The target is a flavodoxin-like domain-containing protein from an unclassified member of Candidatus Micrarchaeota, and the sequence shown may be one domain of it.

Target sequence: MLTFFNPPLLFYCVKEPARTLIVYSSKRGHAEKLARAVFEGVRRTPSRATLAEASPEAGADAFSMVFIGFEESAPQPIREFVESNDWTGKKVAFFGADAGFDALSKKLGEAGAEVLGSLNAHVTGFFSFLGFGDVSEQDLIRARGFGERTTNTAFYFRVGGNKEKHRIKGYLKD

Starting binder: MRIALYPGSTTKEKLYILLRFLRENPGVLKRLGAKSYREIAELYERVRDPDMSEEERERLMERLKRRYPRIRFVDDGVVID

Predicted starting complex, target first:
């Protein structure tokens, strides 16, 4: 009956909101812009968001959800971050600019993480003719939506989780 | 009808989940006697503002309790009977 409402555990007095980390490594600023948009999207949910550049100090232990972002191939700061943390039971998602996520997605899944999805922005085109490429406003809008939607999937799926939409039983258990 | 949503214990979590639910389920909102879906949509946008104060959240929660007697805020969520 009350499987999403575990009676023996209802004696908890107060809970803190779930914590979400947005970690990135950015060589050209594209992943940083996307990370800031993802961060703003997560901030629209009740989750506590932390934005950090990948570094030895950016540990994942305190976070239940981690967004990992980079450009093209996963750079060494991202690989070191992934290898230096325990992923058992964590939820993860990827974002980036022209990024390859497959190797890290497989690695994190094998390490016990649940990979919720990814967002890839395309920066190329007339880059050489214009001297500069950048992420578009549409990419930033999509990144904000990705941050909010994926965080809802991670922590608030009872209301409208995508995998469980037609199996949402959190409304009523007599 | 009985609907129970257990997002967490904070006012922020309760309001967010309730308003999102009502926005996504206008039939429930109608059964609660709401006059305007637009009001719920606007409140949902307000609770998505990261800078909304806890005092404003508490006032909104009390306003919703008075407006919709069938909505009850419990320790870890919200119940609609």
């Amino acid at each position: 009956m009350l499987t999403f409402f575990n009676p023996p555990l209802l004696f908890y007095c107060v809970k803190e909101p779930a914590r979400t980390l947005i970690v990135y490594s950015s060589k050209r600023g594209h992943a940083e812009k996307l990370a800031r948009a993802v961060f703003e999207g997560v901030r629209r949910t009740p989750s506590r968001a932390t934005l950090a550049e990948a570094s030895p100090e950016a540990g994942a232990d305190a976070f239940s959800m981690v967004f990992i972002g980079f450009e093209e191939s996963a750079p060494q700061p991202i690989r070191e971050f992934v290898e230096s943390n325990d992923w058992t039971g964590k939820k993860v998602a990827f974002f980036g600019a022209d990024a390859g996520f497959d190797a890290l997605s497989k690695k994190l899944g094998e390490a016990g993480a649940e990979v919720l999805g990814s967002l890839n922005a395309h920066v190329t085109g007339f880059f050489s003719f214009l001297g500069f490429g950048d992420v578009s406003e549409q990419d930033l809008i999509r990144a904000r939506g990705f941050g909010e939607r994926t965080t809802n999937t991670a922590f608030y799926f009872r209301v409208g989780g995508n995998k469980e939409k037609h199996r949402i039983k959190g409304y009523l258990k007599d | 009808m009985r609907i129970a949503l257990y997002p967490g214990s904070t006012t922020k979590e309760k309001l967010y989940i309730l308003l999102r639910f009502l926005r996504e389920n206008p039939g429930v909102l109608k059964r609660l006697g709401a006059k305007s879906y637009r009001e719920i949509a606007e409140l949902y946008e307000r609770v998505r503002d990261p800078d909304m104060s806890e005092e404003e959240r508490e006032r909104l929660m009390e306003r919703l309790k008075r407006r919709y007697p069938r909505i009850r805020f419990v320790d870890d969520g919200v119940v609609i009977d």

Everything said here about binding, structures and outcomes alike, is computed rather than measured.

## Round 1: p.Asn25Leu

Should p.Asn25Leu be made in the starting binder, recognition of the target is predicted to deteriorate severely. Asn25 sits in a loop and only grazes target Tyr171. With leucine there, the model no longer settles on a placement it trusts, so no new contacts can be read. So slight a contact does not account for so large a loss. The starting binder remains the current lead.

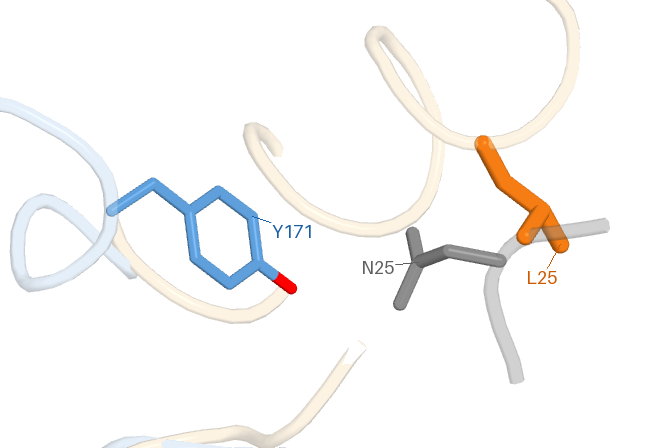
Close-up of p.Asn25Leu, with the old side chain in gray, the new one in orange and the target's Tyr171 in blue. Only one of the repeated predictions is pictured each time, with dashes for its possible hydrogen bonds; the text follows the consensus of the predictions, so the two can differ.

## Round 2: p.Glu13Gln

On the matter of p.Glu13Gln, predicted binding is essentially unaffected relative to the current lead. Glu13, on the first helix, lies against target Pro17 and Pro46. Glutamine keeps the contact with Pro46 but loses the one with Pro17, and the binder is modelled in a different pose. Glutamine is close to glutamate in size and still polar, which may be why the exchange is tolerated here. The mutation is not carried forward.

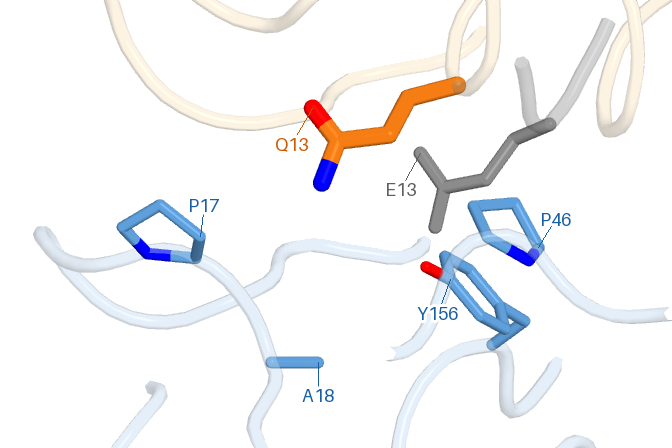
Close-up of p.Glu13Gln beside the target's Pro17, Ala18, Pro46 and Tyr156.

## Round 3: p.Arg48Asn

The p.Arg48Asn variant shows much poorer predicted binding than the current lead. Arg48, on the third helix, forms a salt bridge with target Glu148 and lies against target Arg44, a neighbor of like charge. The asparagine variant yields no dependable pose. Asparagine is shorter and uncharged, so it cannot replace the salt bridge, and this probably contributes to the loss. Arg48 stays.

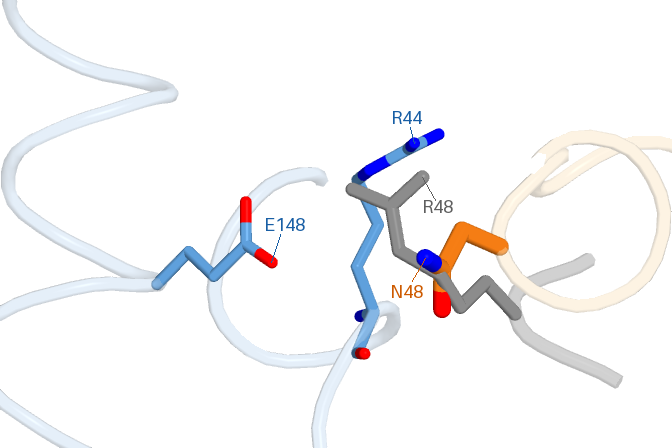
Close-up of p.Arg48Asn beside the target's Arg44 and Glu148.

## Round 4: p.Ile17Thr + p.Arg20Ala

If p.Ile17Thr + p.Arg20Ala is introduced, the predicted verdict for binding is impairment, plain rather than drastic. Both residues lie on the first helix. Ile17 rests against target Tyr156, which threonine scarcely reaches. Arg20 hydrogen-bonds to target Asn152 and also touches Val159; alanine meets Phe157 instead. The pose shifts, and binder residues Ile3 and Phe21 both lose Tyr171. The smaller side chains probably leave less to hold the helix in place, but the two effects cannot be separated. Neither mutation is kept.

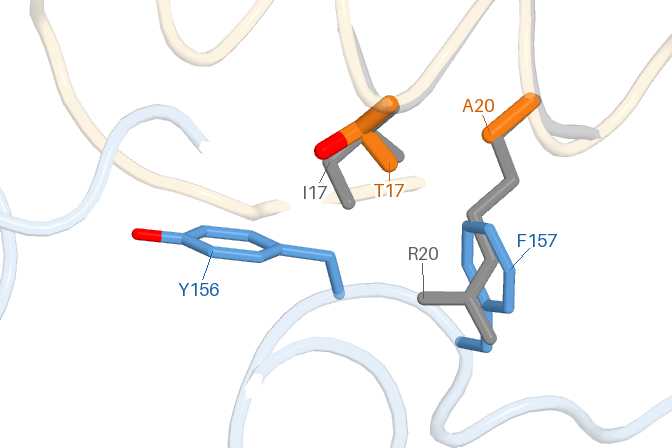
Close-up of p.Ile17Thr and p.Arg20Ala beside the target's Tyr156 and Phe157.

## Round 5: p.Lys12Arg + p.Phe21Trp

Entry note: the p.Lys12Arg + p.Phe21Trp variant of this binder is predicted to bind the target far more tightly than the current lead. Both positions are on the first helix. Lys12 touches target Pro46; arginine keeps that contact and adds hydrogen bonds to the backbone of target Arg43 and Thr45. Residue 21 moves from target Tyr171 to Phe157. Ile3 loses Tyr171, and Arg20 loses its hydrogen bond to Asn152. The new hydrogen bonds may outweigh these losses, though the pair was not tested separately. Both mutations are carried forward in the new lead.

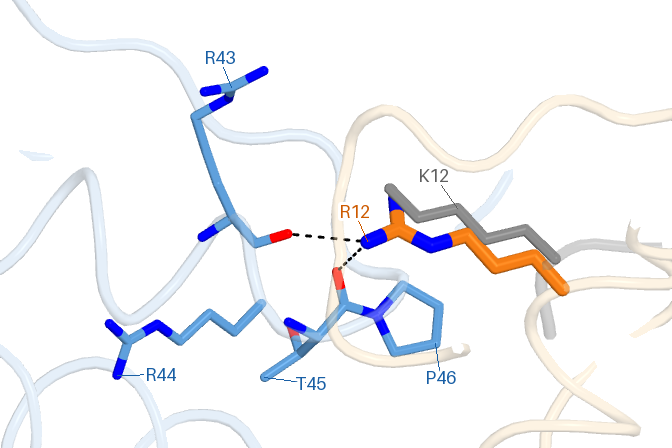
Close-up of p.Lys12Arg beside the target's Arg43, Arg44, Thr45 and Pro46.

## Round 6: p.Met1Ala + p.Arg12Lys + p.Asn25Asp

Should p.Met1Ala + p.Arg12Lys + p.Asn25Asp be made, recognition of the target is predicted to continue much as in the current lead. Met1, at the start of the first strand, touches target Leu172, and alanine holds no steady contact. Lysine at 12 keeps Pro46 but gives up the hydrogen bonds to Arg43 and Thr45. Asp25 grazes target Leu9 and Arg158. The pose differs, and gains and losses may be canceling, which the combination cannot reveal. None of the three is kept.

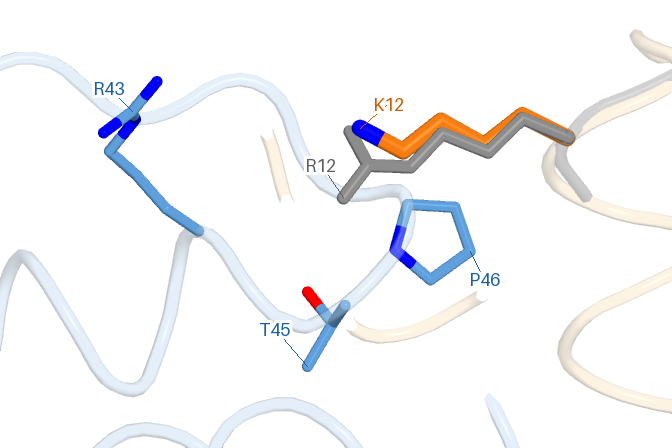
Close-up of p.Arg12Lys beside the target's Arg43, Thr45 and Pro46.

## Round 7: p.Met1Ala

On the matter of p.Met1Ala, now made alone, predicted binding improves plainly over the current lead. Methionine's contact with target Leu172 disappears, and alanine only brushes Leu9. The pose is again different. The contacts at this position do not explain the gain, since a larger side chain has been exchanged for one that touches less. Ala1 joins the lead, beside Arg12 and Trp21.

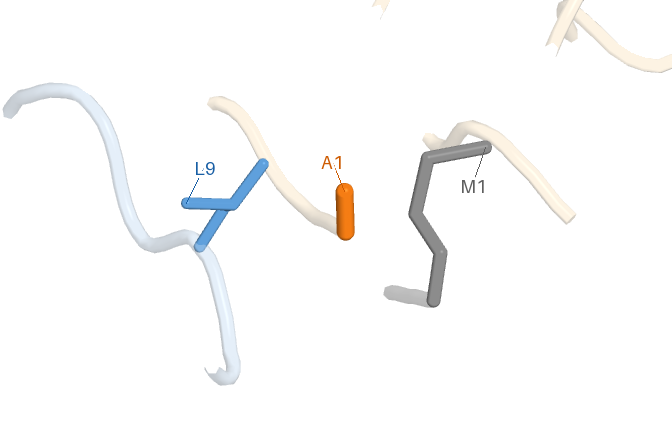
Close-up of p.Met1Ala beside the target's Leu9.

## Round 8: p.Tyr6Arg + p.Asn25Asp + p.Arg57Ala

The p.Tyr6Arg + p.Asn25Asp + p.Arg57Ala variant shows better predicted binding than the current lead, by a plain margin. Tyr6, in a loop, lies against target residues 14 to 17. Arginine there instead hydrogen-bonds to the backbone of Glu16 and Pro17, while touching Pro17 and Ala18. Asn25 gives up a hydrogen bond to target Arg158, and residue 57, on the fourth helix, has no steady contact before or after. The pose shifts: binder Gly8 gains a backbone pairing with Glu16, Thr10 gains Lys15 and Glu16, and Arg12 loses its bond to Arg43. Arg6 is a likely contributor, but no single mutation is isolated. All three are carried forward.

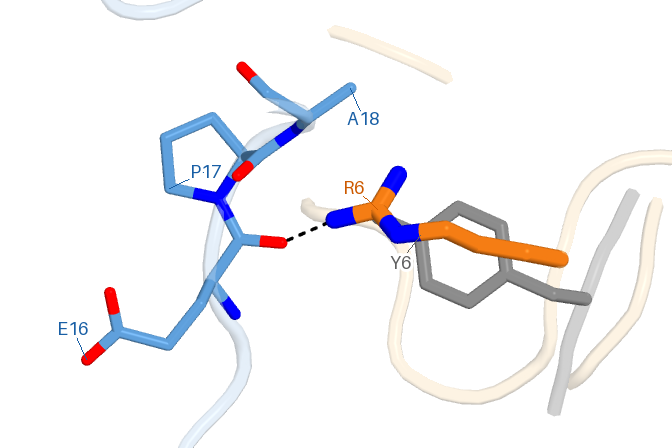
Close-up of p.Tyr6Arg beside the target's Glu16, Pro17 and Ala18.

## Round 9: p.Arg12Tyr + p.Glu13Trp + p.Tyr44Lys

If p.Arg12Tyr + p.Glu13Trp + p.Tyr44Lys is introduced, the predicted verdict for binding is severe impairment. In the current lead Arg12 touches target Pro46. Glu13 now hydrogen-bonds to Tyr156 and to the backbone of Ala18, besides touching Pro17, Pro46 and Tyr156. Tyr44, on the third helix, merely grazes Glu148. The triple variant has no reliable pose. Tryptophan is far bulkier than glutamate and lacks its charge, a plausible source of trouble, but the blame cannot be divided. The lead stands.

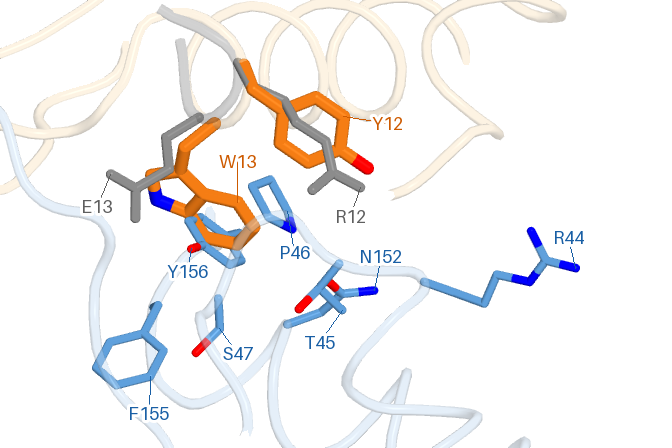
Close-up of p.Arg12Tyr and p.Glu13Trp beside the target's Arg44, Thr45, Pro46, Ser47, Asn152, Phe155 and Tyr156.

## Round 10: p.Glu13Asp

Entry note: the p.Glu13Asp variant of this binder is predicted to bind the target far less tightly than the current lead. Here the mutation stands alone, and the model again finds no placement worth trusting. Glu13's hydrogen bonds to target Tyr156 and the Ala18 backbone are therefore no longer supported. Aspartate keeps the negative charge but is shorter, so reach probably matters as well as charge. Glu13 stays.

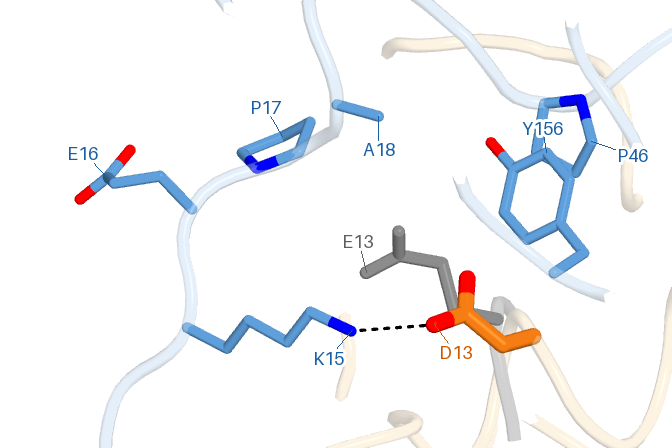
Close-up of p.Glu13Asp beside the target's Lys15, Glu16, Pro17, Ala18, Pro46 and Tyr156.

## Round 11: p.Arg6Pro + p.Arg48Leu + p.Val74Thr

Should p.Arg6Pro + p.Arg48Leu + p.Val74Thr be made, recognition of the target is predicted to deteriorate plainly against the current lead. Proline at 6 loses the hydrogen bonds to Glu16 and Pro17, and only skims target Phe155 and Tyr156. Leucine at 48 still touches Arg44 but, being uncharged, cannot keep the salt bridge with Glu148. Residue 74, on the second strand, has no steady contact either way. The pose shifts; Arg20 gains a salt bridge with Glu148, yet Gly8 loses its pairing with Glu16. The lost polar contacts probably matter, in unknown shares. Nothing is kept.

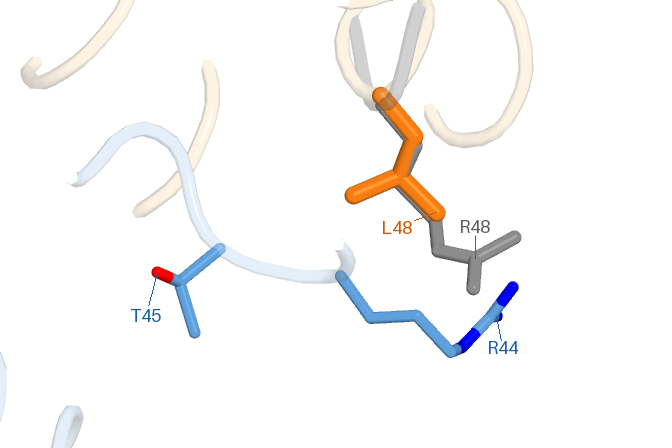
Close-up of p.Arg48Leu beside the target's Arg44 and Thr45.

## Round 12: p.Thr10Met + p.Arg48Gln

On the matter of p.Thr10Met + p.Arg48Gln, predicted binding suffers plainly relative to the current lead. Methionine in the loop touches the same target residues as threonine: Lys15, Glu16 and Pro17. Glutamine at 48 exchanges the salt bridge with Glu148 for hydrogen bonds to Glu148 and Arg44, and still lies against Arg44. These contacts do not show where the loss arises. Both mutations are set aside.

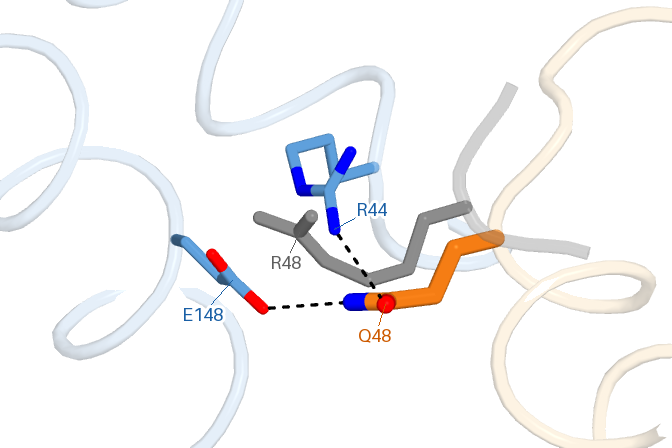
Close-up of p.Arg48Gln, made together with p.Thr10Met, beside the target's Arg44 and Glu148.

## Round 13: p.Glu13Met

The p.Glu13Met variant shows much poorer predicted binding than the current lead. The modelled complex loses its confident pose, and with it any support for Glu13's contacts around target Ala18, Pro46 and Tyr156. Methionine is of similar length to glutamate but nonpolar, so it probably cannot replace the hydrogen bonds. Glu13 is retained.

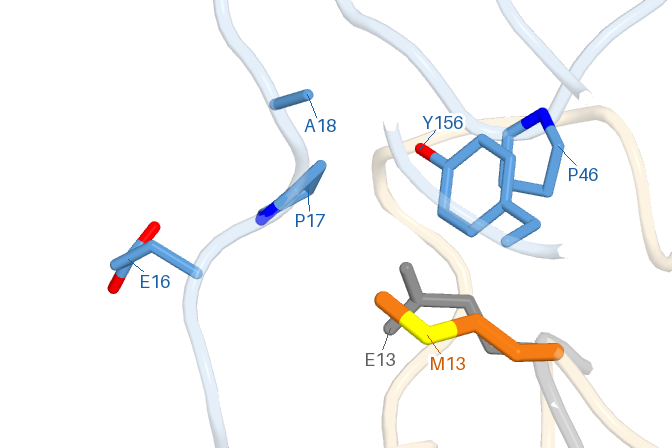
Close-up of p.Glu13Met beside the target's Glu16, Pro17, Ala18, Pro46 and Tyr156.

## Round 14: p.Ile17Lys

If p.Ile17Lys is introduced, the predicted verdict for binding is severe impairment against the current lead. Ile17 lies against target Tyr156, and the lysine variant gives no trustworthy pose. A charged side chain probably suits this aromatic contact less well than a hydrophobic one. Ile17 stays in the lead.

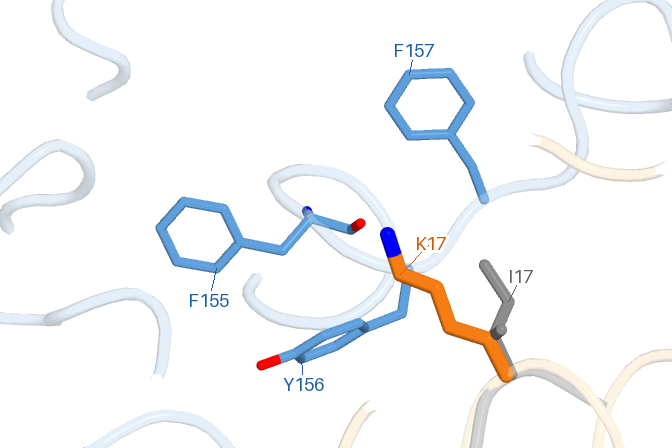
Close-up of p.Ile17Lys beside the target's Phe155, Tyr156 and Phe157.

## Round 15: p.Arg6His + p.Arg20Asn

Entry note: the p.Arg6His + p.Arg20Asn variant of this binder is predicted to bind the target far less tightly than the current lead. His6 has no steady contact, so the hydrogen bonds to Glu16 and Pro17 vanish. Arg20 touches target Asn152 and hydrogen-bonds to the backbone of Tyr156; asparagine meets Phe157 instead. The pose shifts, Gly8 loses its pairing with Glu16, and Glu13 loses Pro17. Both replacements are shorter than arginine, which may explain the lost reach, but their effects remain entangled. Neither is kept.

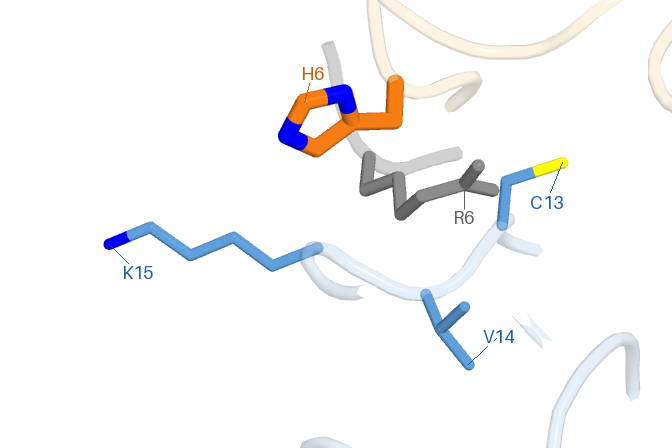
Close-up of p.Arg6His beside the target's Cys13, Val14 and Lys15.

## Round 16: p.Arg48Gln

Should p.Arg48Gln be made alone, recognition of the target is predicted to continue nearly unaltered from the current lead. Glutamine again hydrogen-bonds to target Arg44 and Glu148, which may make up for the lost salt bridge. Set beside round 12, this points to p.Thr10Met as the source of the earlier loss, at least when the two are combined. Arg48 remains in the lead.

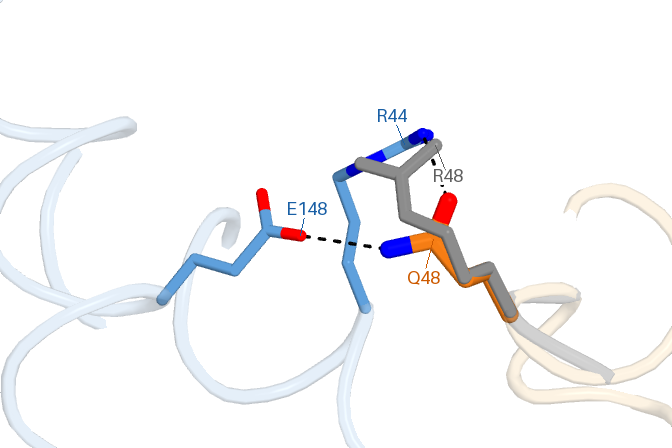
Close-up of p.Arg48Gln, made alone, beside the target's Arg44 and Glu148.

## Round 17: p.Arg20Lys + p.Pro50Leu

On the matter of p.Arg20Lys + p.Pro50Leu, predicted binding suffers badly against the current lead. Arg20 contacts target Asn152 and Tyr156, while Pro50, in a loop, lies against target Arg43. No pose of the variant earns confidence. Lysine keeps the positive charge, so charge alone may not be enough at 20, but the change at 50 could equally be responsible. Both are dropped.

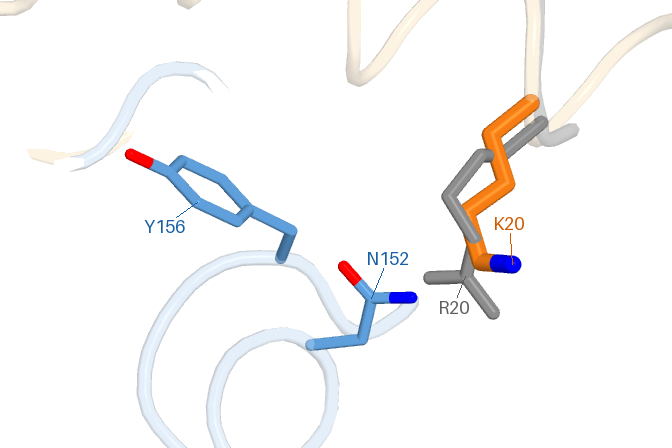
Close-up of p.Arg20Lys beside the target's Asn152 and Tyr156.

## Round 18: p.Arg12Ala + p.Ile17Leu + p.Pro50Ser

The p.Arg12Ala + p.Ile17Leu + p.Pro50Ser variant shows much poorer predicted binding than the current lead. The contacts at stake are those of Arg12 with target Pro46, Ile17 with Tyr156, and Pro50 with Arg43, and the model offers no dependable pose to replace them. Alanine is much smaller than arginine, which may weaken the Pro46 contact, but three simultaneous mutations leave the cause open.

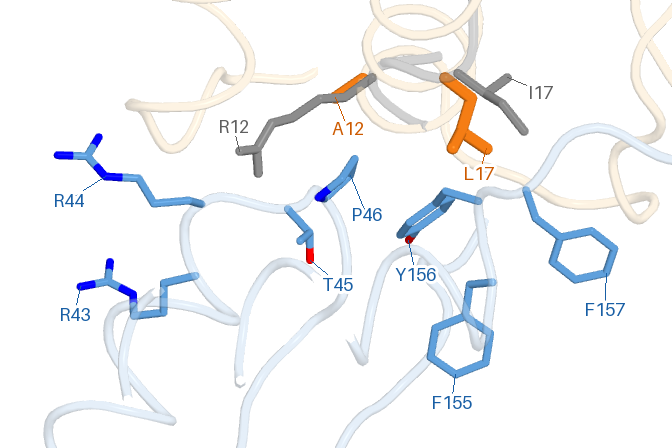
Close-up of p.Arg12Ala and p.Ile17Leu beside the target's Arg43, Arg44, Thr45, Pro46, Phe155, Tyr156 and Phe157.

## The final design

The best design overall is the lead established in round 8, carrying p.Met1Ala, p.Tyr6Arg, p.Lys12Arg, p.Phe21Trp, p.Asn25Asp and p.Arg57Ala. It is predicted to bind far better than the starting binder.

Final binder: ARIALRPGSTTREKLYILLRWLREDPGVLKRLGAKSYREIAELYERVRDPDMSEEEAERLMERLKRRYPRIRFVDDGVVID

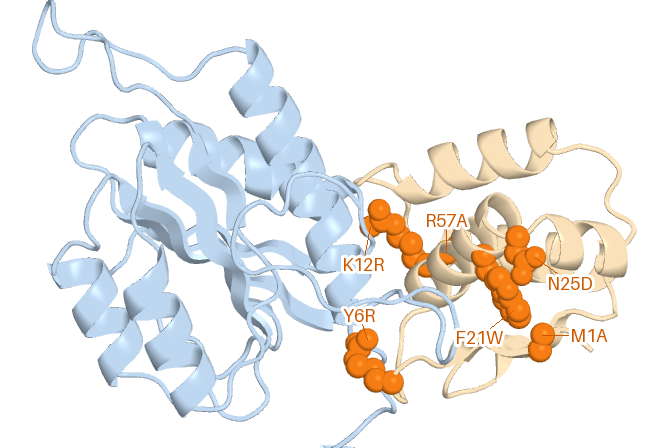
The whole final complex, with the target in pale blue, the binder in pale orange and the side chains that differ from the start as orange spheres.

## What this target favors in a binder

The predictions favor a first helix set against target Pro46, Asn152 and Tyr156. Position 13 carries much of it: glutamate is preferred in the final pose, where aspartate and methionine each fail alone. Glutamine is tolerated only as far as the starting binder shows. Position 17 favors an uncharged, hydrophobic residue; isoleucine is the safest choice, since lysine fails alone and threonine and leucine appear only in losing combinations. Arginine is the provisional choice at 12 and 20, where the alternatives were never tested singly.

Around the helix, position 48 favors a long side chain with a polar end that can engage target Arg44 and Glu148. Arginine and glutamine serve about equally, whereas asparagine is heavily penalized in the starting binder. Arginine at 6 suits the backbone of target Glu16 and Pro17, though its own share of the gain is unproven. Threonine is favored over methionine at 10, and alanine over methionine at 1, for reasons the contacts do not show.

The predictions advise against leucine at 25, a shortened or nonpolar residue at 13, and a charge at 17. Changes at Pro50 appear only in failing combinations, so proline is best left in place until it is tested alone.